# Fitting a helical minibinder to a DUF3775 surface

A surface that mixes greasy patches with charged groups poses an awkward problem: a binder has to cover the hydrocarbon without burying a charge unpaired. This site on a DUF3775 domain-containing protein from Breoghania sp. is such a mixture, with leucine, valine and methionine lying among acidic and basic residues, mostly on helices.

Target sequence: MPRLRRLSISRSKLGLVIDMARSGTSAPGRVIETSRVMDAANDVLTLHLEEMNKLAQCDLLALAWLGREGAPAMELEDFRLDARRAWTRATASYLASMSELGDFLENAISTLEKAPPPHTPPPQGEEAR

The starting binder has three helices and 63 residues: MDTDRAFRRFLRALRRLFRSGSPADRRALIEAFLELTRFLDDWDEEPGERSQERKRRVLEVLA

All structures here, and all verdicts on whether binding rises, falls or holds, come from computation rather than measurement. Each candidate is built on the reference, the best design so far, and compared with it.

## Arg54Asn

The Arg54Asn variant's engagement with the target likely fades sharply. In the reference, the binder's Arg54 on helix 3 lies against target Asp43, Thr46 and Leu47 and forms salt bridges with Asp43 and Glu50. The candidate has no reliable docked structure, but a short, neutral asparagine presumably supplies neither the reach nor the charge this acidic patch favors.

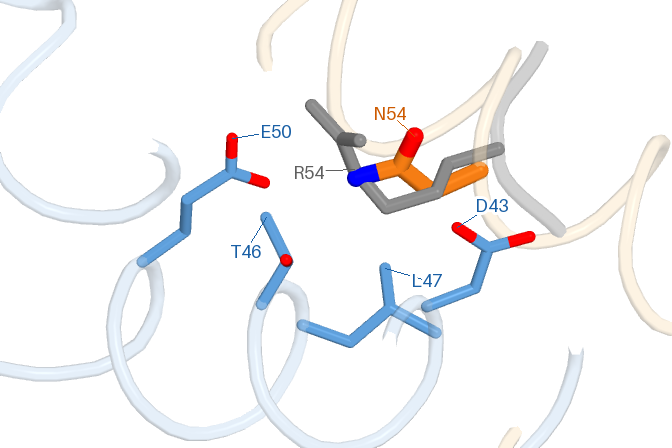
Arg54Asn near Asp43, Thr46, Leu47 and Glu50, with the old side chain gray, the new one orange and target residues blue. These views use one predicted model apiece and draw its polar contacts as dashes; the text goes by what most predictions agree on, which may be fewer bonds.

## Asp4Gln and Phe7Leu

If Asp4Gln and Phe7Leu are applied, predicted binding goes down steeply. On binder helix 1, Asp4 pairs with target Lys13, while Phe7 nestles among target Leu16, Met20, Val44 and His48. Glutamine removes a charge and leucine shrinks a hydrophobic plug. Either could matter, and the model cannot place this candidate with confidence.

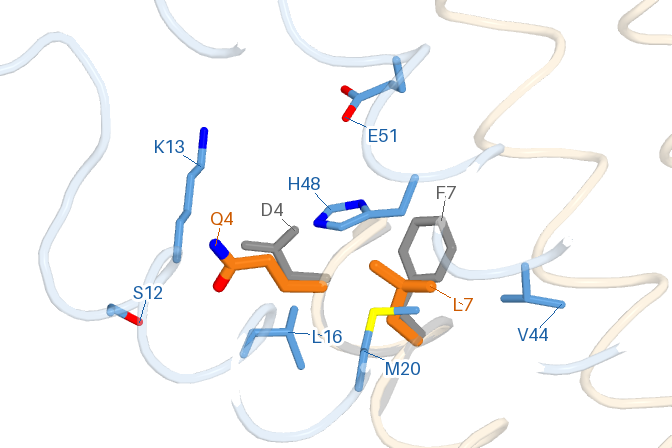
Asp4Gln and Phe7Leu with target Lys13, Leu16, Met20, Val44 and His48.

## Arg8Lys and Leu62Lys

The predicted effect of Arg8Lys with Leu62Lys is that binding gets much weaker. The binder's Arg8 hydrogen-bonds to the backbone of target Ser12, rests on Leu16 and pairs with Asp19. Leu62, ending helix 3, only grazes target Ala40. Lysine keeps the charge at 8 but adds one near a nonpolar surface at 62. No dependable pose emerges, and the two effects cannot be separated.

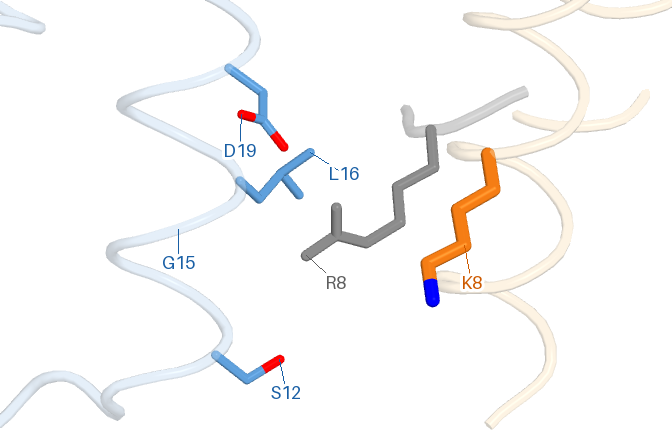
Arg8Lys, overlaid on the reference pose, near target Ser12, Leu16 and Asp19.

## Leu40Ala and Arg50Lys

Carrying Leu40Ala and Arg50Lys, the modelled complex appears far less stable than the reference. Leu40 on binder helix 2 covers target Leu47, whereas Arg50 on helix 3 has no lasting target contact. Lost hydrophobic cover is a plausible cause, though the mutations come together and the candidate's placement is uncertain.

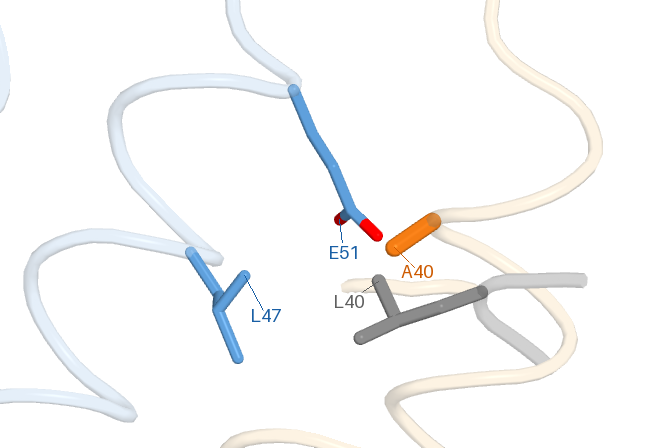
Leu40Ala beside target Leu47 and Glu51.

## Val58Arg

For the Val58Arg variant, predicted binding strength shrinks drastically. The binder's Val58 sits against target Asp43 and Val44. An arginine might seem a good partner for that aspartate, yet no convincing complex forms. The likeliest reading is that this space suits a compact side chain.

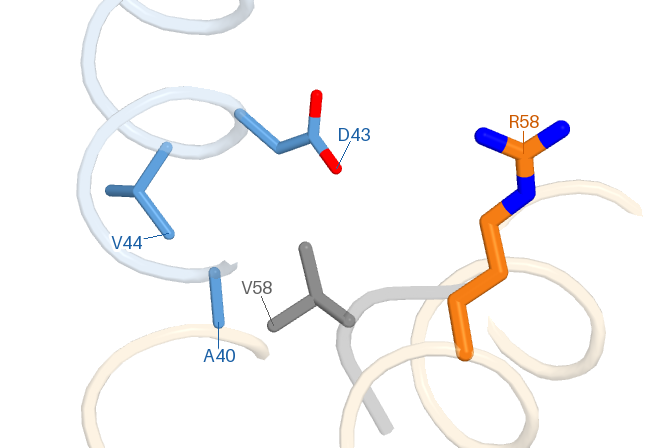
Val58Arg, overlaid on the reference pose, with target Ala40, Asp43 and Val44.

## Leu14Met

With Leu14Met included, the binder is expected to track the reference closely. Leu14 on helix 1 just brushes target Ser23, Val37 and Ala41. The flexible methionine settles onto Val37 and Ala41, and binder Thr3 gains a hydrogen bond to target Glu51. The extra contact brings no clear benefit, so leucine stays.

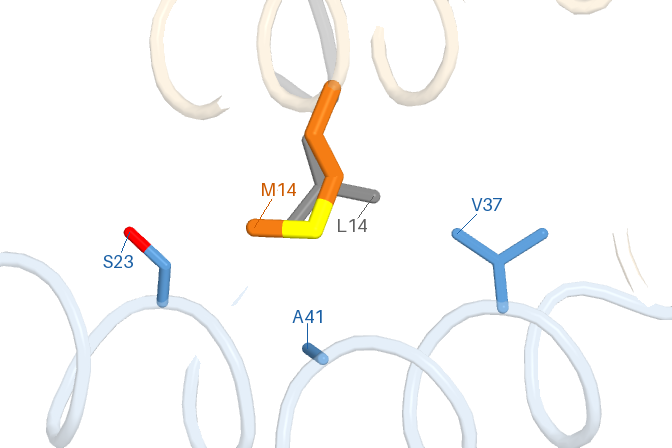
Leu14Met near target Ser23, Val37 and Ala41.

## Val61Leu

The Val61Leu variant's engagement with the target likely intensifies greatly. Near the end of binder helix 3, Val61 touches target Arg36 and Ala40. Leucine keeps both and extends to Asp39, and the backbones of binder residues 60 and 61 now hydrogen-bond to Arg36. The longer side chain seems to seat this helix end more snugly. This candidate becomes the reference.

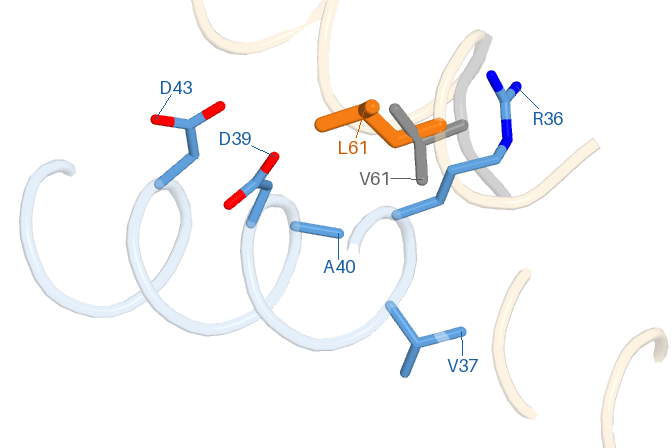
Val61Leu against target Arg36, Asp39 and Ala40.

## Arg8Met and Ser20Ile

If Arg8Met and Ser20Ile are introduced, binding is predicted to drop heavily. The binder's Arg8 now hydrogen-bonds to target Ser12 and leans on Leu16, while its Ser20 has no persistent partner on the target. Both mutations replace polar groups with greasy ones on helix 1. Without a trustworthy pose, the contacts cannot say which is responsible.

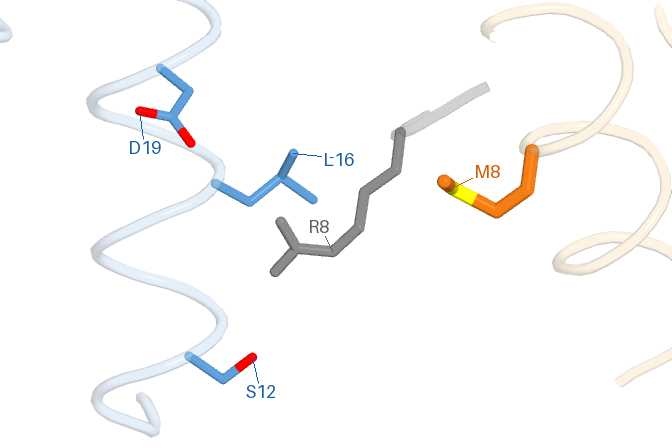
Arg8Met, overlaid on the reference pose, near target Ser12, Leu16 and Asp19.

## Phe7Leu and Val58Leu

The expected effect of Phe7Leu with Val58Leu is that binding gets far weaker. The binder's Phe7 contacts target Met20, Val44 and His48, and its Val58 contacts Asp43 and Val44. Both sites stay hydrophobic, yet the docking becomes unreliable. Shape around target Val44 probably matters as well as greasiness, although neither mutation is tested alone.

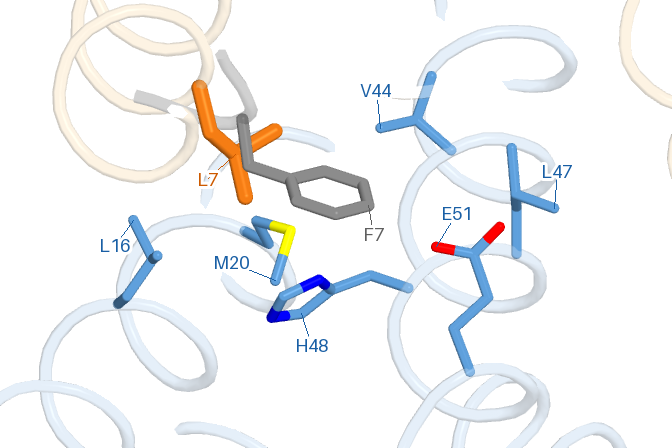
Phe7Leu among target Leu16, Met20, Val44 and His48.

## Phe18Leu and Trp43Lys

Carrying Phe18Leu and Trp43Lys, the predicted complex appears more stable than the reference. On binder helix 1, Phe18 lies on target Ala27 and Val37; leucine shifts to Thr34 and Met38. On helix 2, Trp43 hardly reaches target Glu51, whereas lysine forms a salt bridge with it. The repacking, the charge pair or both may help, and both mutations carry forward.

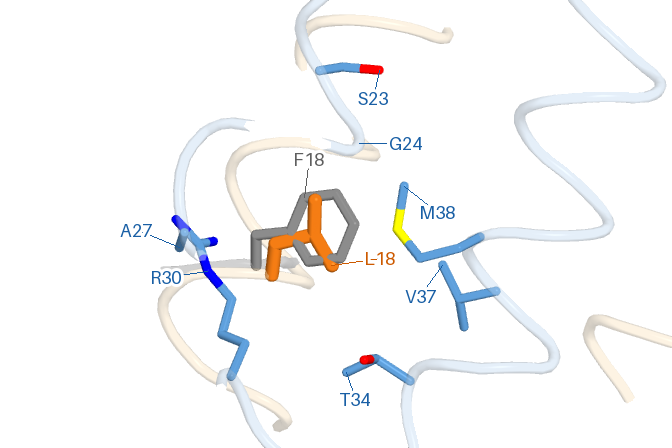
Phe18Leu with target Ala27, Thr34, Val37 and Met38.

## Phe7Thr and Arg57Lys

For the Phe7Thr and Arg57Lys variant, computed binding strength shrinks. Threonine at binder position 7 touches target Leu16, Met20 and His48 and hydrogen-bonds to the histidine, but gives up the ring's contacts with Val44 and Leu47. On helix 3, lysine scarcely meets target Asp43, where Arg57 makes a salt bridge. Binder Arg8 also loses its bond to target Ser12. Small packing gains elsewhere apparently fail to cover these losses.

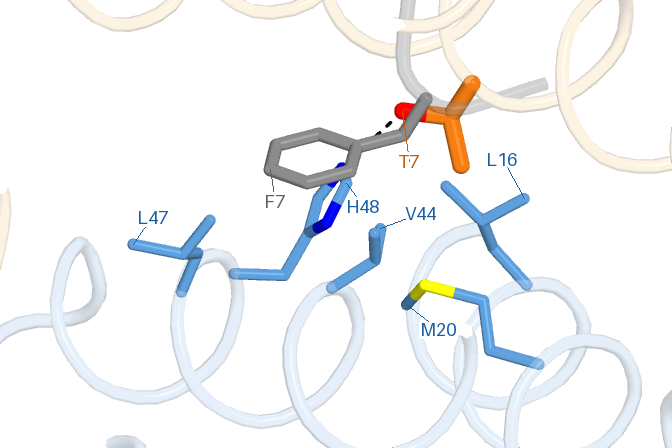
Phe7Thr near target Leu16, Met20, Val44, Leu47 and His48.

## Leu11Ile and Leu36His

As long as Leu11Ile and Leu36His are included, the binder is predicted to outbind the reference. Isoleucine on helix 1 keeps leucine's contacts with target Asp19 and Met20 and adds Leu16. On helix 2, Leu36 only skims target Val44, while histidine packs against target His48 and hydrogen-bonds to it.

Nearby, binder Phe7 gains target Leu16, and Phe10 and Leu14 gain Met20. Lost are the binder-to-target links from Arg8 to Ser12, Phe33 to Leu47 and Arg54 to Glu50. Closer helix 1 packing and the histidine pairing may outweigh them, and both mutations enter the reference.

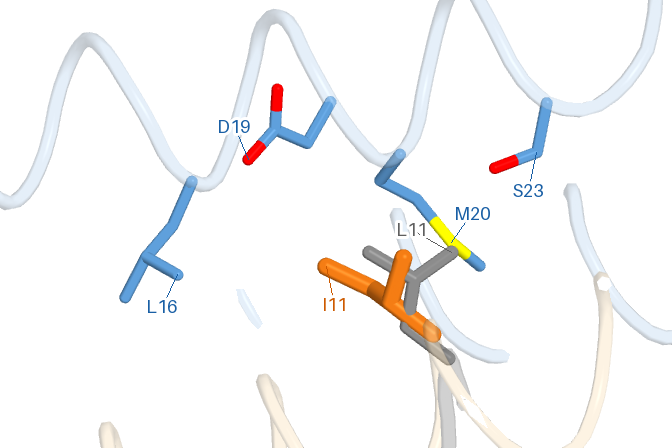
Leu11Ile against target Leu16, Asp19 and Met20.

## Arg8His

The Arg8His variant's engagement with the target likely remains steady. By now the binder's Arg8 only rests on target Leu16, and histidine does the same, though binder Leu14 slips away from target Ser23. Arginine therefore seems dispensable here in this reference, but with no gain from the swap it is kept.

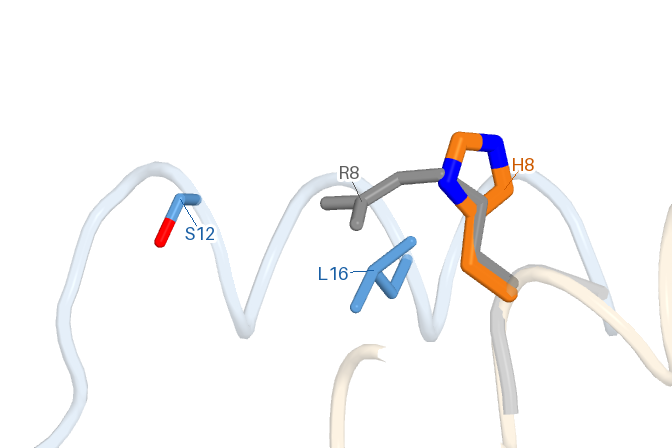
Arg8His beside target Ser12 and Leu16.

## His36Ile and Arg54Glu

If His36Ile and Arg54Glu are applied, expected binding falls a long way. Isoleucine at binder position 36 abandons target His48 and barely reaches Val44. Glutamate at 54 retains target Leu47 but loses Thr46 and the Asp43 salt bridge, and puts negative charge near Glu50. Repulsion is a reasonable suspect, consistent with Arg54Asn, though the lost histidine bond and looser helix 1 packing may contribute.

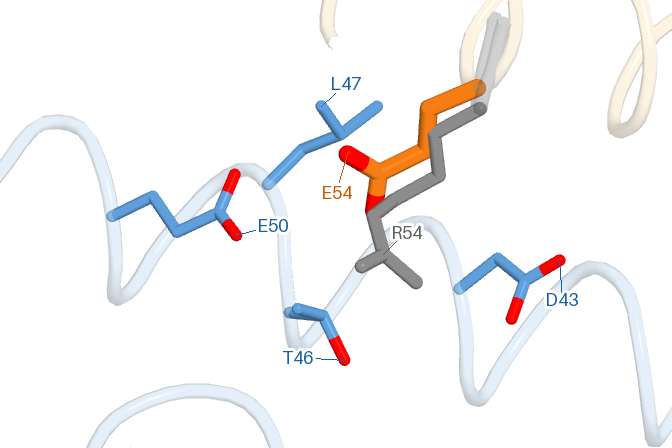
Arg54Glu with target Asp43, Thr46, Leu47 and Glu50.

## Ile11Arg

The computed effect of Ile11Arg is that binding gets neither stronger nor weaker. Arginine drops isoleucine's contact with target Leu16, keeps Asp19 and Met20, and hydrogen-bonds to Ser23 and the Asp19 backbone. Binder Arg54 regains target Glu50, but binder Arg15 loses its hydrogen bond and salt bridge to Asp19. One arginine seems largely to displace another, and Ile11 stays.

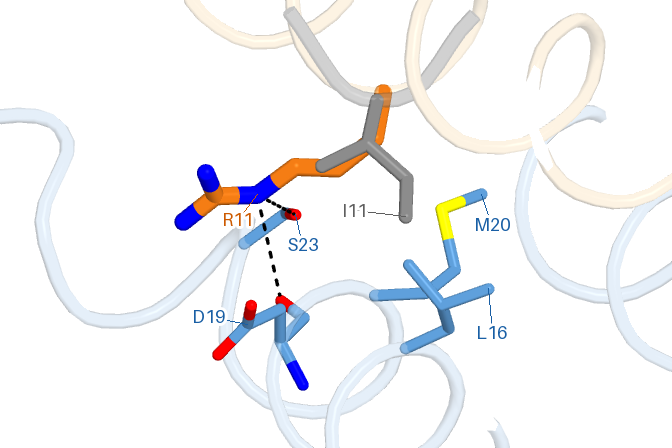
Ile11Arg near target Leu16, Asp19, Met20 and Ser23.

## Asp4Tyr and Phe33Met

Carrying Asp4Tyr and Phe33Met, the modelled complex appears much less stable than the reference. Tyrosine at binder position 4 still touches target Lys13 and Leu16 but cannot form the salt bridge. Methionine on helix 2 adds target Ala40 and Ala41 to Phe33's Val44 contact. Despite other new contacts, binder Glu60 loses its backbone bond to target Arg36, and Leu62 leaves Val37 and Ala40. Weakened anchoring at both ends of the binder may explain the drop.

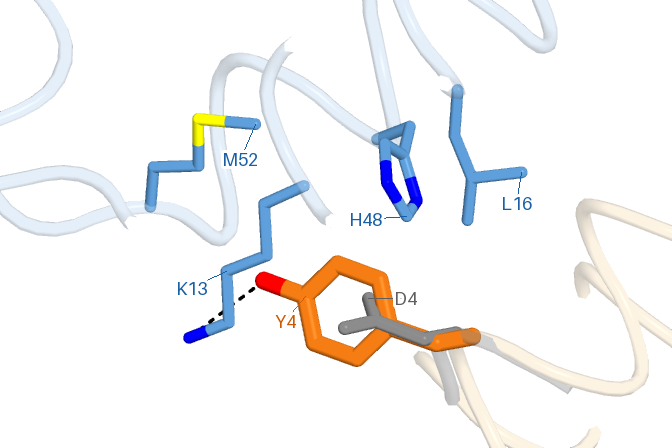
Asp4Tyr with target Lys13, Leu16 and His48.

## Asp4Thr and Val58Arg

For the Asp4Thr and Val58Arg variant, predicted binding strength falls severely. Threonine removes the binder's charge partner for target Lys13, and arginine replaces the small valine against Asp43 and Val44. No credible pose results. Val58Arg alone is already very damaging in the starting design, so this says little about threonine.

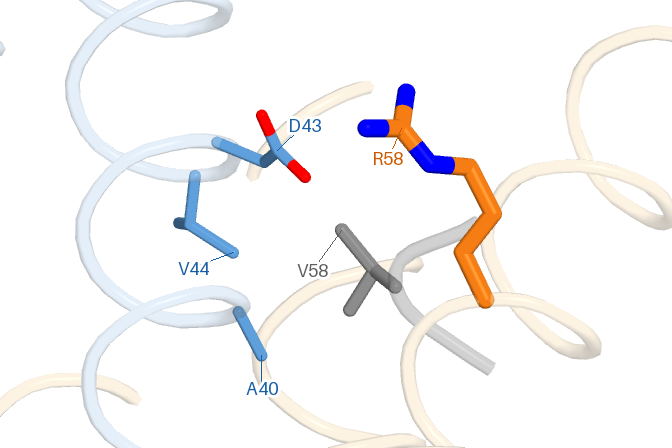
Val58Arg, overlaid on the reference pose, beside target Ala40, Asp43 and Val44.

## What this target wants

The best design combines Leu11Ile, Phe18Leu, Leu36His, Trp43Lys and Val61Leu. It has a confidently modelled interface and is predicted to bind far better than the start.

Final sequence: MDTDRAFRRFIRALRRLLRSGSPADRRALIEAFLEHTRFLDDKDEEPGERSQERKRRVLELLA

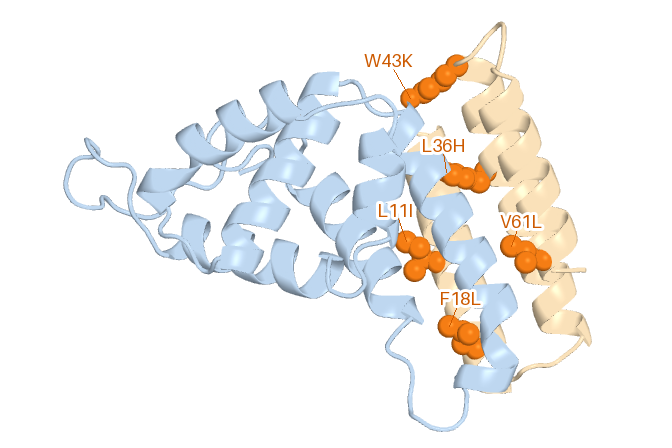
The final complex, with the target pale blue, the binder pale orange and side chains that differ from the start as orange spheres.

The predictions favor a closely fitted hydrophobic center. Binder Phe7, Phe10, Ile11 and Leu14 gather around target Met20, Phe33 and a compact Val58 meet Val44, and Leu40 covers Leu47. The clearest single gain is leucine at binder position 61, beside target Arg36 and Ala40. Leucine at 18 and histidine at 36, facing target Met38 and His48 respectively, are favored too, though each arrives with another mutation.

Around that center, the predictions favor complementary charges: binder Arg54 and Arg57 for target Asp43, Lys43 for Glu51, Arg15 for Asp19 and Asp4 for Lys13. Binder positions 8, 11 and 14 show some latitude, accepting histidine, arginine and methionine respectively.

The changes to avoid, on these predictions, are removing the positive charge at binder position 54 and putting arginine at 58. Shrinking Phe7 or Leu40 and neutralizing Asp4 also look risky, though that evidence comes only from paired mutations.